# A nanobody against a DUF4258 domain protein

Target, a DUF4258 domain-containing protein from Cystobacterineae: MDVFFDVGPFRLTRHAKQRAVERGISLEVVRIVIRHGMPLRDERGDRYSVQGVRRPCCIPPGLWNKALGVVVPVDRYGDIPTLIRESGPKAGAGRG

Starting nanobody: EVQLLESGGGLVQPGGSLRLSCAASGRTSSIVYMGWFRQAPGKGREFVATIRWIDGRTYYGDSVKGRFTISRDNSKNTAYLQMNSLRAEDTAVYYCAALAWERIGPRARRPSLYWGQGTQVTVSS

The two are predicted to dock like this:
């Protein structure tokens, strides 16, 4: 079974890779959320989102828009166990 | 922050062996993975091998399975890549990498990637 580290911190489990295909989430979007996102302020551990984050000038607006609404959890091992796509105006905004 | 010190590269004949080392310093308690990627001239970076620090679980790229073995010495915060049965296509710059938790606030963290400077491995007659 092949498990890849594409760029270090983005080791996705097999389940997360399946969810990426099902939910139309590219690895580039996952990298953006991990690198530029902020932790969601809730009790569910290390989860990251770019909702409410100012777009860095180096990232095209179209690509940034695809990252909005994506939530990336990271477990205690540093793995991404799933990928979440939230819908609606408040997706990925967090409550913090 | 984590700093990575790489060693062990060089020139070797096909069928030969090399052992790479990567020693981590700084905030080493935050490391979750250590491993190697490689980049041959004109190609993108390719995953080689990684070891999960907490439990030693290993993962390998398809092109190196059965020939390369990654291991660790936790007391030295060092990972090792034993490369056997080397082939010309293994010629590349090998970069040690570490995935570690970075603190971004009093109770906030994110995973961050740290890279070594790279070491050349050349497999040639």

The site spans the target's N-terminal loops, the strands carrying P39, D46 and Y48, and the loop from V74 to D79. All structures and binding effects here are computed, with nothing measured. Numbering is sequential along each chain, not by an antibody scheme. Every mutation is in the binder, and each trial modifies the template, meaning the best design so far.

## The three CDRs and their partners

Claim: Y33R/R52W/P111G is a better binder than the template. Agree or disagree? Disagree; it is predicted to bind far worse, with no reliable pose. In the template, CDR1 Y33 hydrogen-bonds to target R11 and D79, CDR2 R52 forms a salt bridge with D79, and CDR3 P111 rests against target I34, Y48 and V74. All three change together, so blame cannot be assigned.

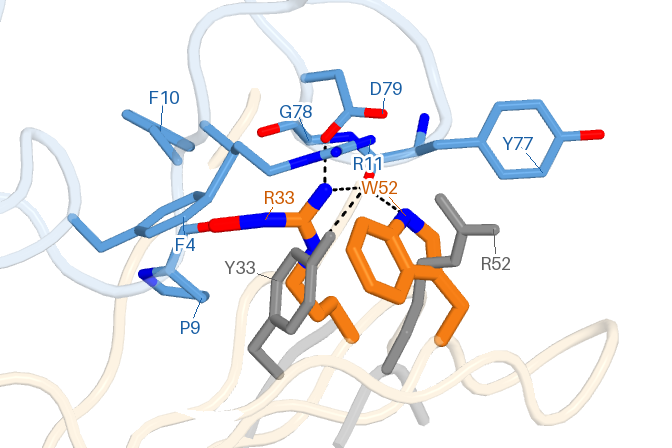
Y33R and R52W near target R11, Y77 and D79, with old side chains gray, new ones orange and target residues blue. Each close-up shows one of several predicted models, with close polar atoms joined by dashes; the discussion ignores those that don't recur across predictions.

Is R52L/W101R/R110D likely to gain or lose affinity? The prediction is a large loss, and the complex cannot be modelled confidently. Leucine cannot pair with target D79. In CDR3, charge replaces the ring lying on target D46 and V74, and aspartate replaces an arginine that hydrogen-bonds to the backbone of target R35.

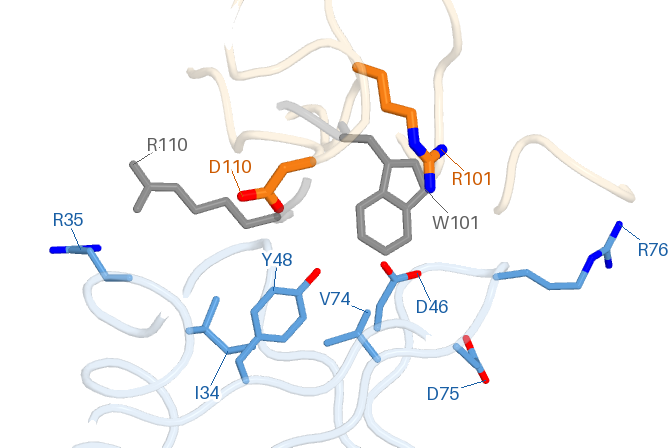
R110D and W101R near target R35, D46, Y48 and V74, overlaid on the template's pose.

Is Y33Q/P111K/L113F affinity-enhancing, affinity-reducing or affinity-neutral? Strongly affinity-reducing in the prediction, with no dependable pose. Binder R52 is untouched, so keeping it is not enough. Lysine may suit the proline's largely nonpolar site poorly, and phenylalanine may crowd target G8 and P9, where CDR3 L113 sits.

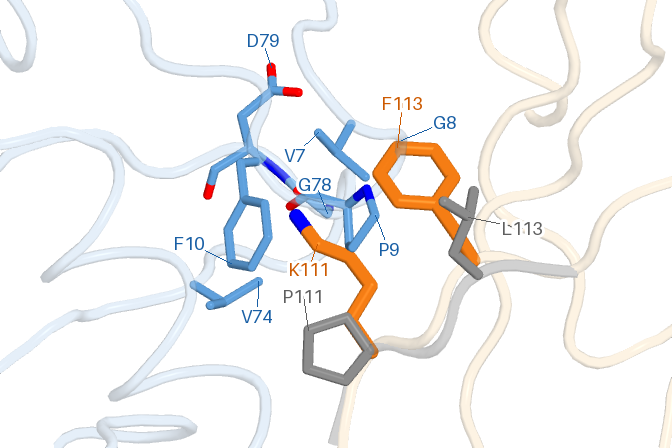
P111K and L113F near target G8, P9 and V74, overlaid on the template's pose.

Could Y33D/L113F weaken the interaction? Yes, it likely weakens it greatly, leaving the binder's placement uncertain. Aspartate would bring negative charge near target D79, though the repeated L113F could equally be responsible.

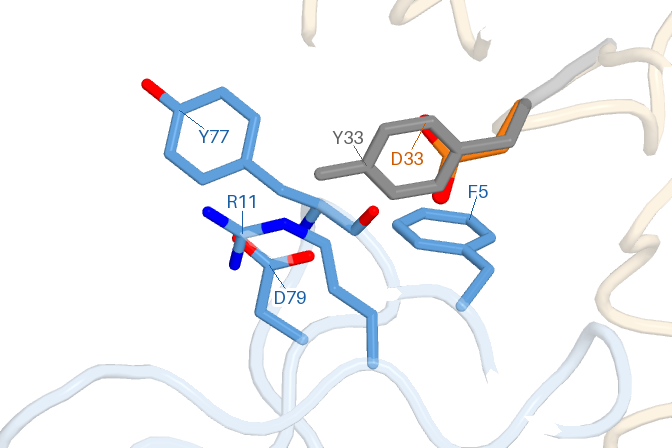
Y33D near target R11 and D79, overlaid on the template's pose.

Does L113T bind more tightly or more loosely than the template? Neither; it is predicted to bind about as well. Leucine lies against target G8 and P9, whereas the smaller threonine only grazes them, suggesting that this packing contributes little.

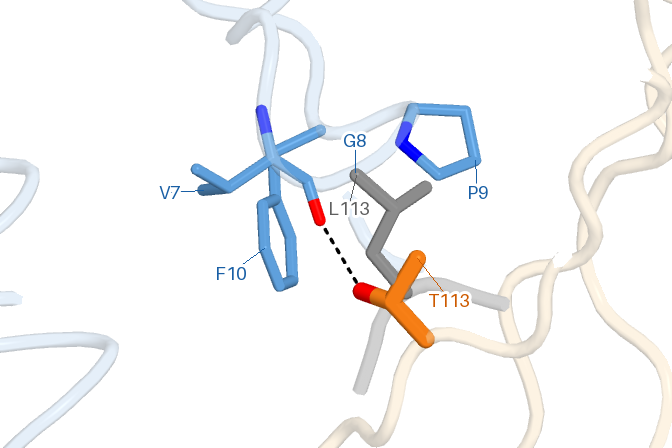
L113T beside target G8 and P9.

Claim: R52I/Y59W/L99R improves on the template. Agree or disagree? Disagree; predicted binding is far worse, and no convincing pose emerges. The salt bridging side chain at 52 is gone, a larger ring replaces CDR2 Y59 against target R11, and charge replaces CDR3 L99 on target P9 and G78. Any of these could matter.

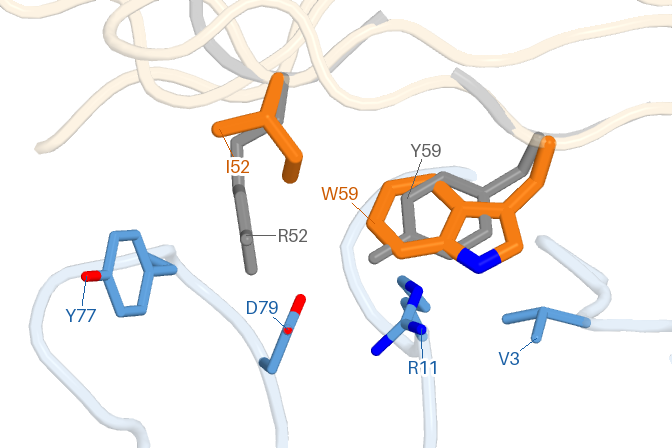
Y59W and R52I near target R11, Y77 and D79, overlaid on the template's pose.

Should T50V/R52W/W101V gain or lose affinity? It is expected to lose heavily, with the pose unresolved. CDR2 T50 has no lasting target contact, so the likelier causes are losing the charge facing target D79 and shrinking the side chain on target D46 and V74.

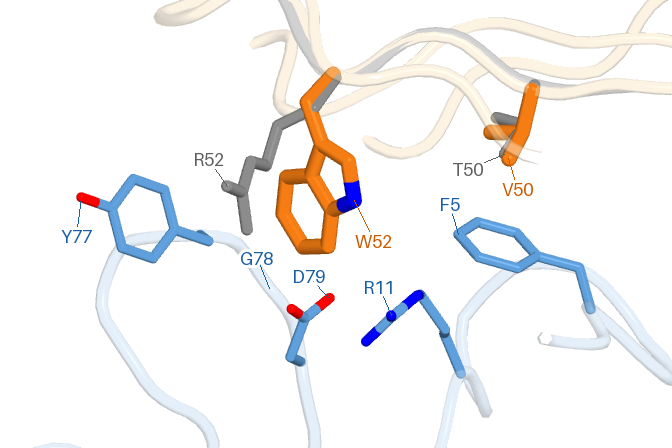
R52W and T50V near target F5, Y77 and D79, overlaid on the template's pose.

How would you categorise Y33W/R52F/P111G? As sharply affinity-reducing by computation, again without a trustworthy pose. The new rings cannot reproduce the salt bridge to target D79, while glycine removes the proline's packing surface and may loosen CDR3.

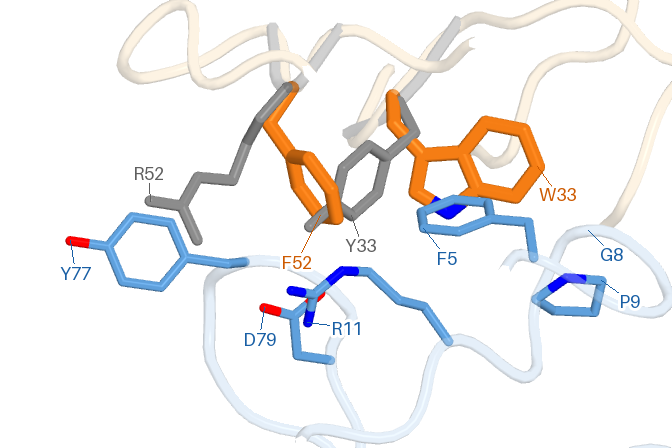
Y33W and R52F near target R11, Y77 and D79, overlaid on the template's pose.

## Around target Y77 and D79

Could R52K/L99T weaken the interaction? Yes, it is predicted to. Lysine keeps both the salt bridge to target D79 and the packing on Y77. Threonine still touches target P9 but loses G78, while binder Y33 and P111 lose packing on target D79 and V74, respectively. The smaller, more polar residue at 99 is a plausible cause, though it is not tested alone.

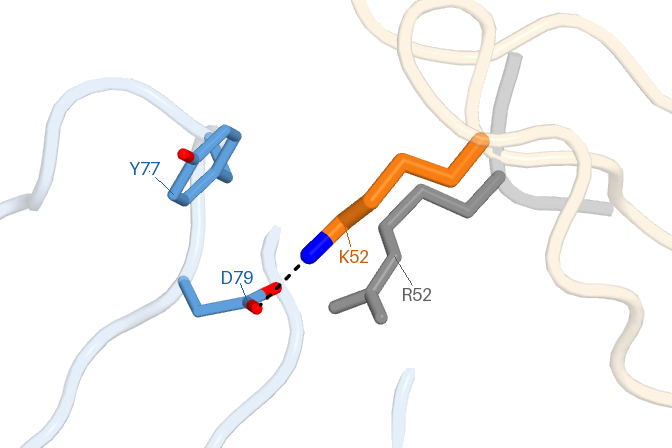
R52K beside target Y77 and D79.

Does I54L bind more tightly or more loosely? More tightly, in the prediction, and it becomes the template. Both CDR2 side chains lie against target Y77, so the contacts do not explain the gain. Leucine branches farther from the backbone and may fit the ring better.

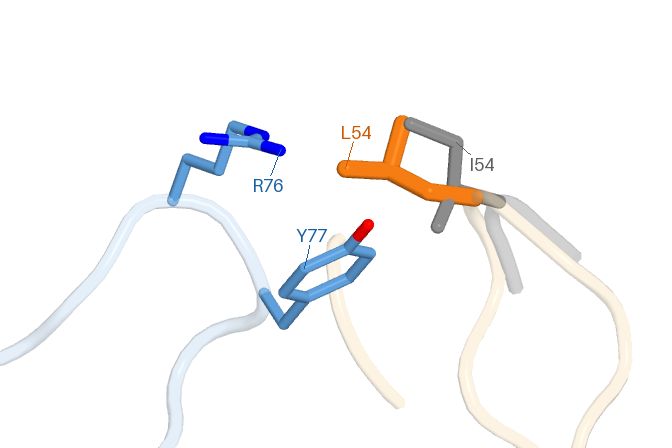
I54L beside target R76 and Y77.

Claim: R52G/L54I is a better binder. Agree or disagree? Disagree; it is predicted to bind worse. Glycine relieves a like-charge approach to target R11 but gives up the D79 salt bridge and Y77 packing, and binder Y33 also loses its hold on D79. New contacts, including binder D55 on target Y77, apparently do not compensate. The previous gain at 54 is also undone, so the effects are mixed together.

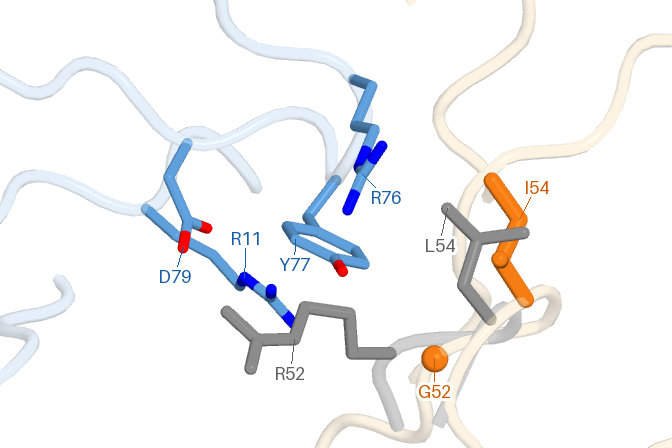
R52G and L54I near target R11, Y77 and D79.

Is V32I/Y33N/R52K likely to gain or lose affinity? It is predicted to gain, and all three mutations enter the template. Lysine keeps the bridge to target D79, adds a hydrogen bond to the Y77 backbone and avoids arginine's close approach to target R11. CDR1 I32 stays on Y77, while N33 gives up the tyrosine's D79 hydrogen bond and makes only glancing contact. Binder L54 now reaches target R76, and D55 reaches Y77. The smaller residue at 33 may let this loop settle closer, but the credit is shared.

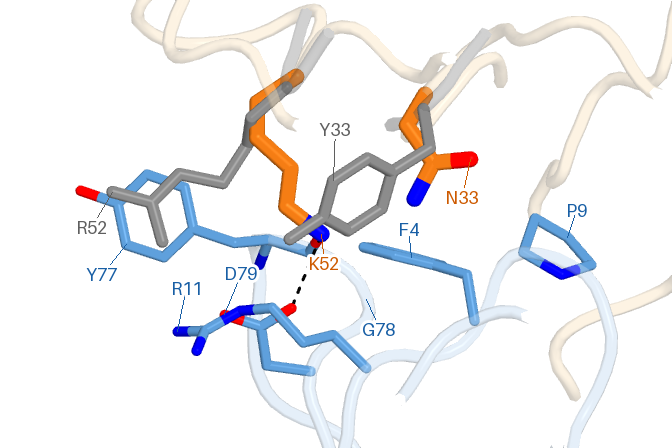
R52K and Y33N near target R11, Y77, G78 and D79.

## Target P9 and F10, and the neighbouring loop

Is L54I/L99T/I104S enhancing, reducing or neutral? Affinity-reducing, as modelled. Position 54 loses target R76, position 99 keeps P9 but loses F10, and CDR3 S104 scarcely reaches P39, where isoleucine covered both M38 and P39. Less nonpolar packing at several places probably explains the drop.

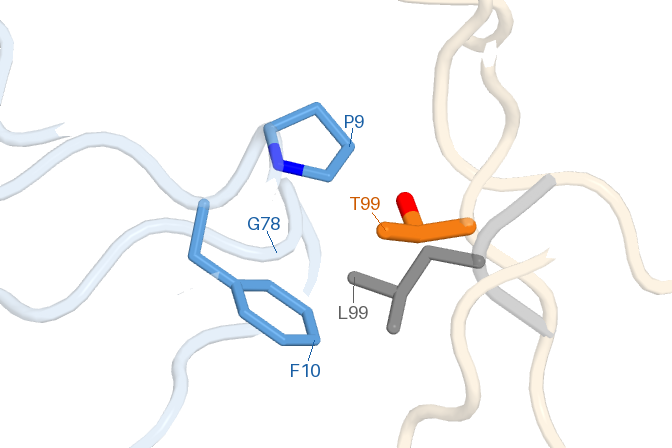
L99T beside target P9, F10 and G78.

Could L54I alone weaken the interaction? Unlikely; predicted binding stays similar, and the template keeps leucine. Isoleucine touches both target R76 and Y77, just as leucine does. Leucine's earlier advantage thus seems to depend on its surroundings, and the previous trial's loss more likely arises from L99T or I104S.

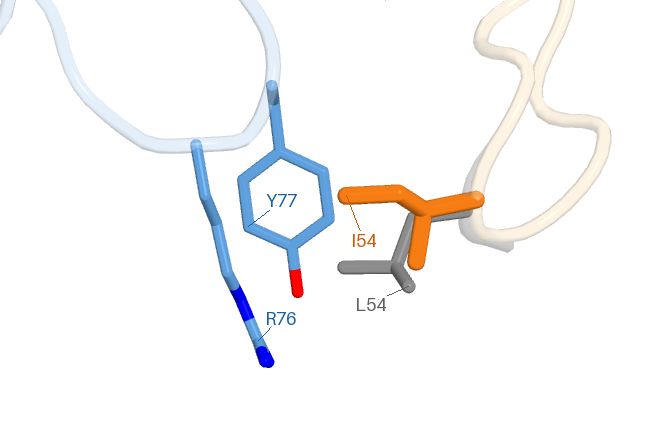
L54I beside target R76 and Y77.

Does I32M/L99R bind more tightly or more loosely? More loosely, by the prediction. Methionine touches target G78 instead of Y77. Arginine keeps the packing on target P9 and F10 and adds a hydrogen bond to the V7 backbone. Losing the Y77 contact, or placing charge on a nonpolar patch, may outweigh that bond.

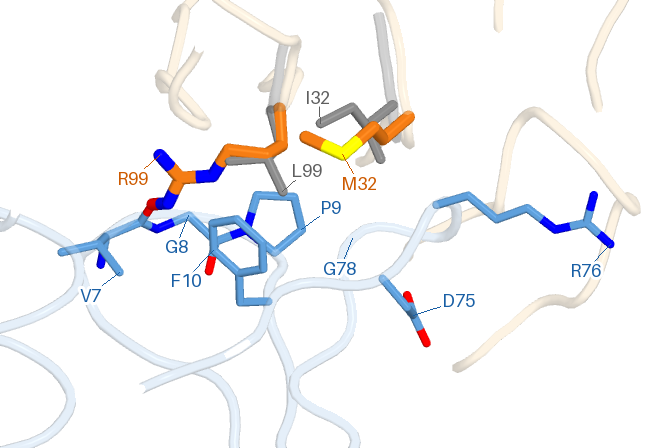
L99R and I32M near target V7, P9, F10 and G78.

Claim: N33Y/L54Y/R103Q improves on the template. Agree or disagree? Disagree; predicted binding is far worse, and the pose shifts. Y33 regains its hydrogen bond to target D79 and touches F4, but Y54 loses target R76, and binder I32 and D55 come away from Y77. CDR3 position 103 makes no sustained contact either way. Two added rings may be too much bulk around this loop.

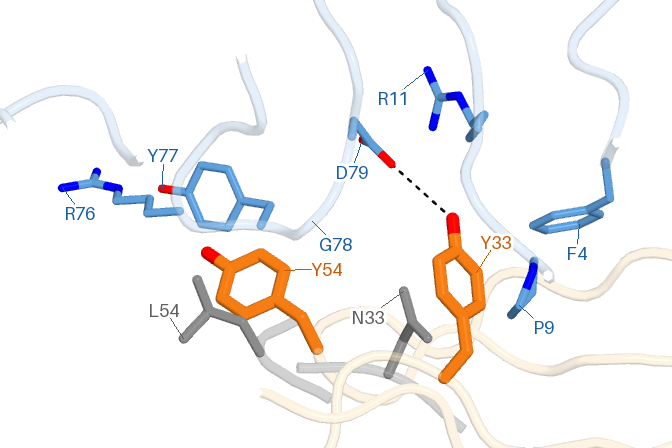
N33Y and L54Y near target F4, R76, Y77 and D79.

## The target's N-terminal loops and strands

Should T50W/R107N/A108L gain or lose affinity? It is expected to gain, and becomes the template. Threonine made no stable contact, whereas tryptophan lies against target F4 and F5, a good aromatic match. CDR3 L108 packs against target P39 and R41, where alanine only brushed P39. Position 107 stays out of steady contact, and binder N33 gains a hydrogen bond to the target Y77 backbone. The added nonpolar packing probably helps, though no mutation is isolated.

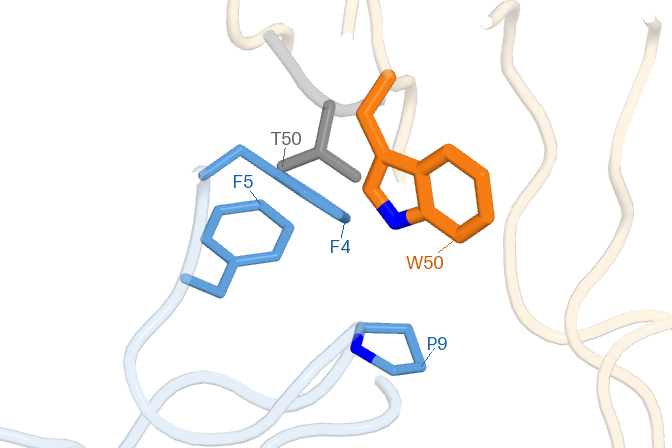
T50W beside target F4, F5 and P9.

How would you categorise Y59I/P111H? As affinity-enhancing in the prediction, and both mutations are carried forward. Isoleucine keeps target F5 and adds R11. Histidine retains the proline's packing on target F10 and V74, reaches D46, and makes two hydrogen bonds with Y48, one involving backbone. Unlike proline, it has hydrogen-bond donors to offer. Binder N107 and R109 also form backbone-to-backbone hydrogen bonds with target R41 and P39, respectively, suggesting that CDR3 now pairs with this strand. The two mutations' shares remain unknown.

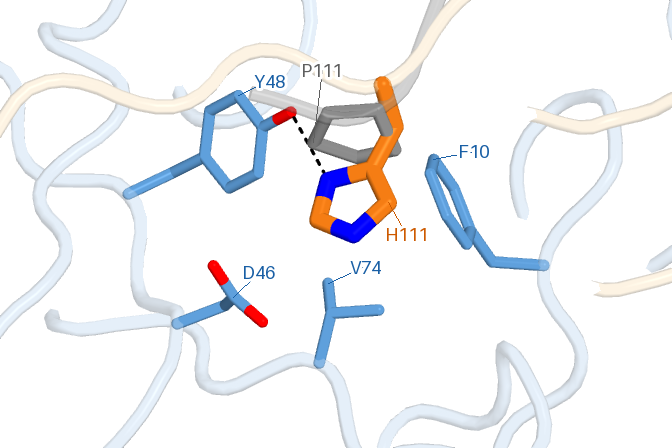
P111H among target F10, D46, Y48 and V74.

Could L54I/L99I/L113P weaken the interaction? Yes, a large weakening is predicted, with no credible pose. L54I was neutral on an earlier template, which points toward the other two. Isoleucine may fit target P9 and F10 less well than L99 does, and proline at 113, also beside P9, may distort the CDR3 backbone.

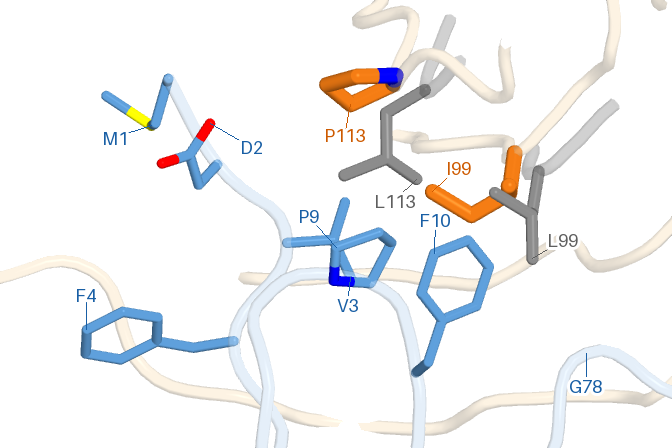
L99I and L113P near target P9 and F10, overlaid on the template's pose.

## The whole interface

The best design carries V32I/Y33N/T50W/R52K/I54L/Y59I/R107N/A108L/P111H. It is predicted to bind far better than the starting nanobody, through a confidently modelled interface.

Final sequence: EVQLLESGGGLVQPGGSLRLSCAASGRTSSIINMGWFRQAPGKGREFVAWIKWLDGRTIYGDSVKGRFTISRDNSKNTAYLQMNSLRAEDTAVYYCAALAWERIGPNLRRHSLYWGQGTQVTVSS

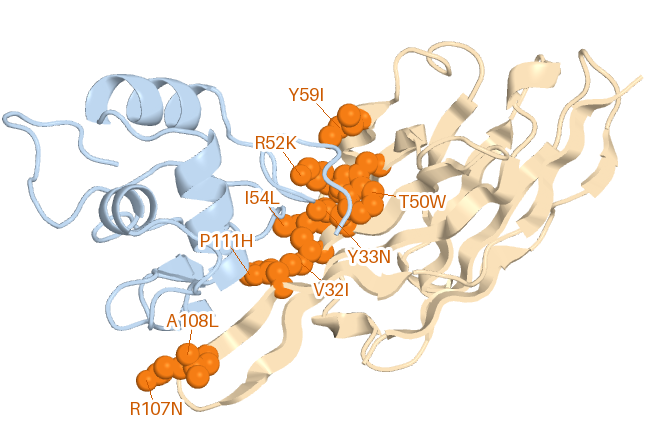
The final complex, with the target pale blue, the binder pale orange and side chains that differ from the start shown as orange spheres.

At the target's Y77 loop, the predictions favor a positive side chain at binder 52 to pair with D79, aliphatic residues at 32 and 54, and a compact hydrogen-bonding residue at 33. For target F4 and F5, they favor tryptophan at 50, supported by framework F37 and F47 and by isoleucine at 59. Leucine at 99 suits target P9 and F10. Along the strands, they favor leucine at 108 on target M38 and P39, backbone pairing through 107 and 109, the salt bridge from binder R109 to target D46, and histidine at 111 against target Y48.

The predictions disfavor removing the charge at 52, replacing L99, adding rings at both 33 and 54, and putting phenylalanine or proline at 113, although threonine is tolerated there. Most of these preferences come from combined mutations, so they are firmer for the combinations than for any single position.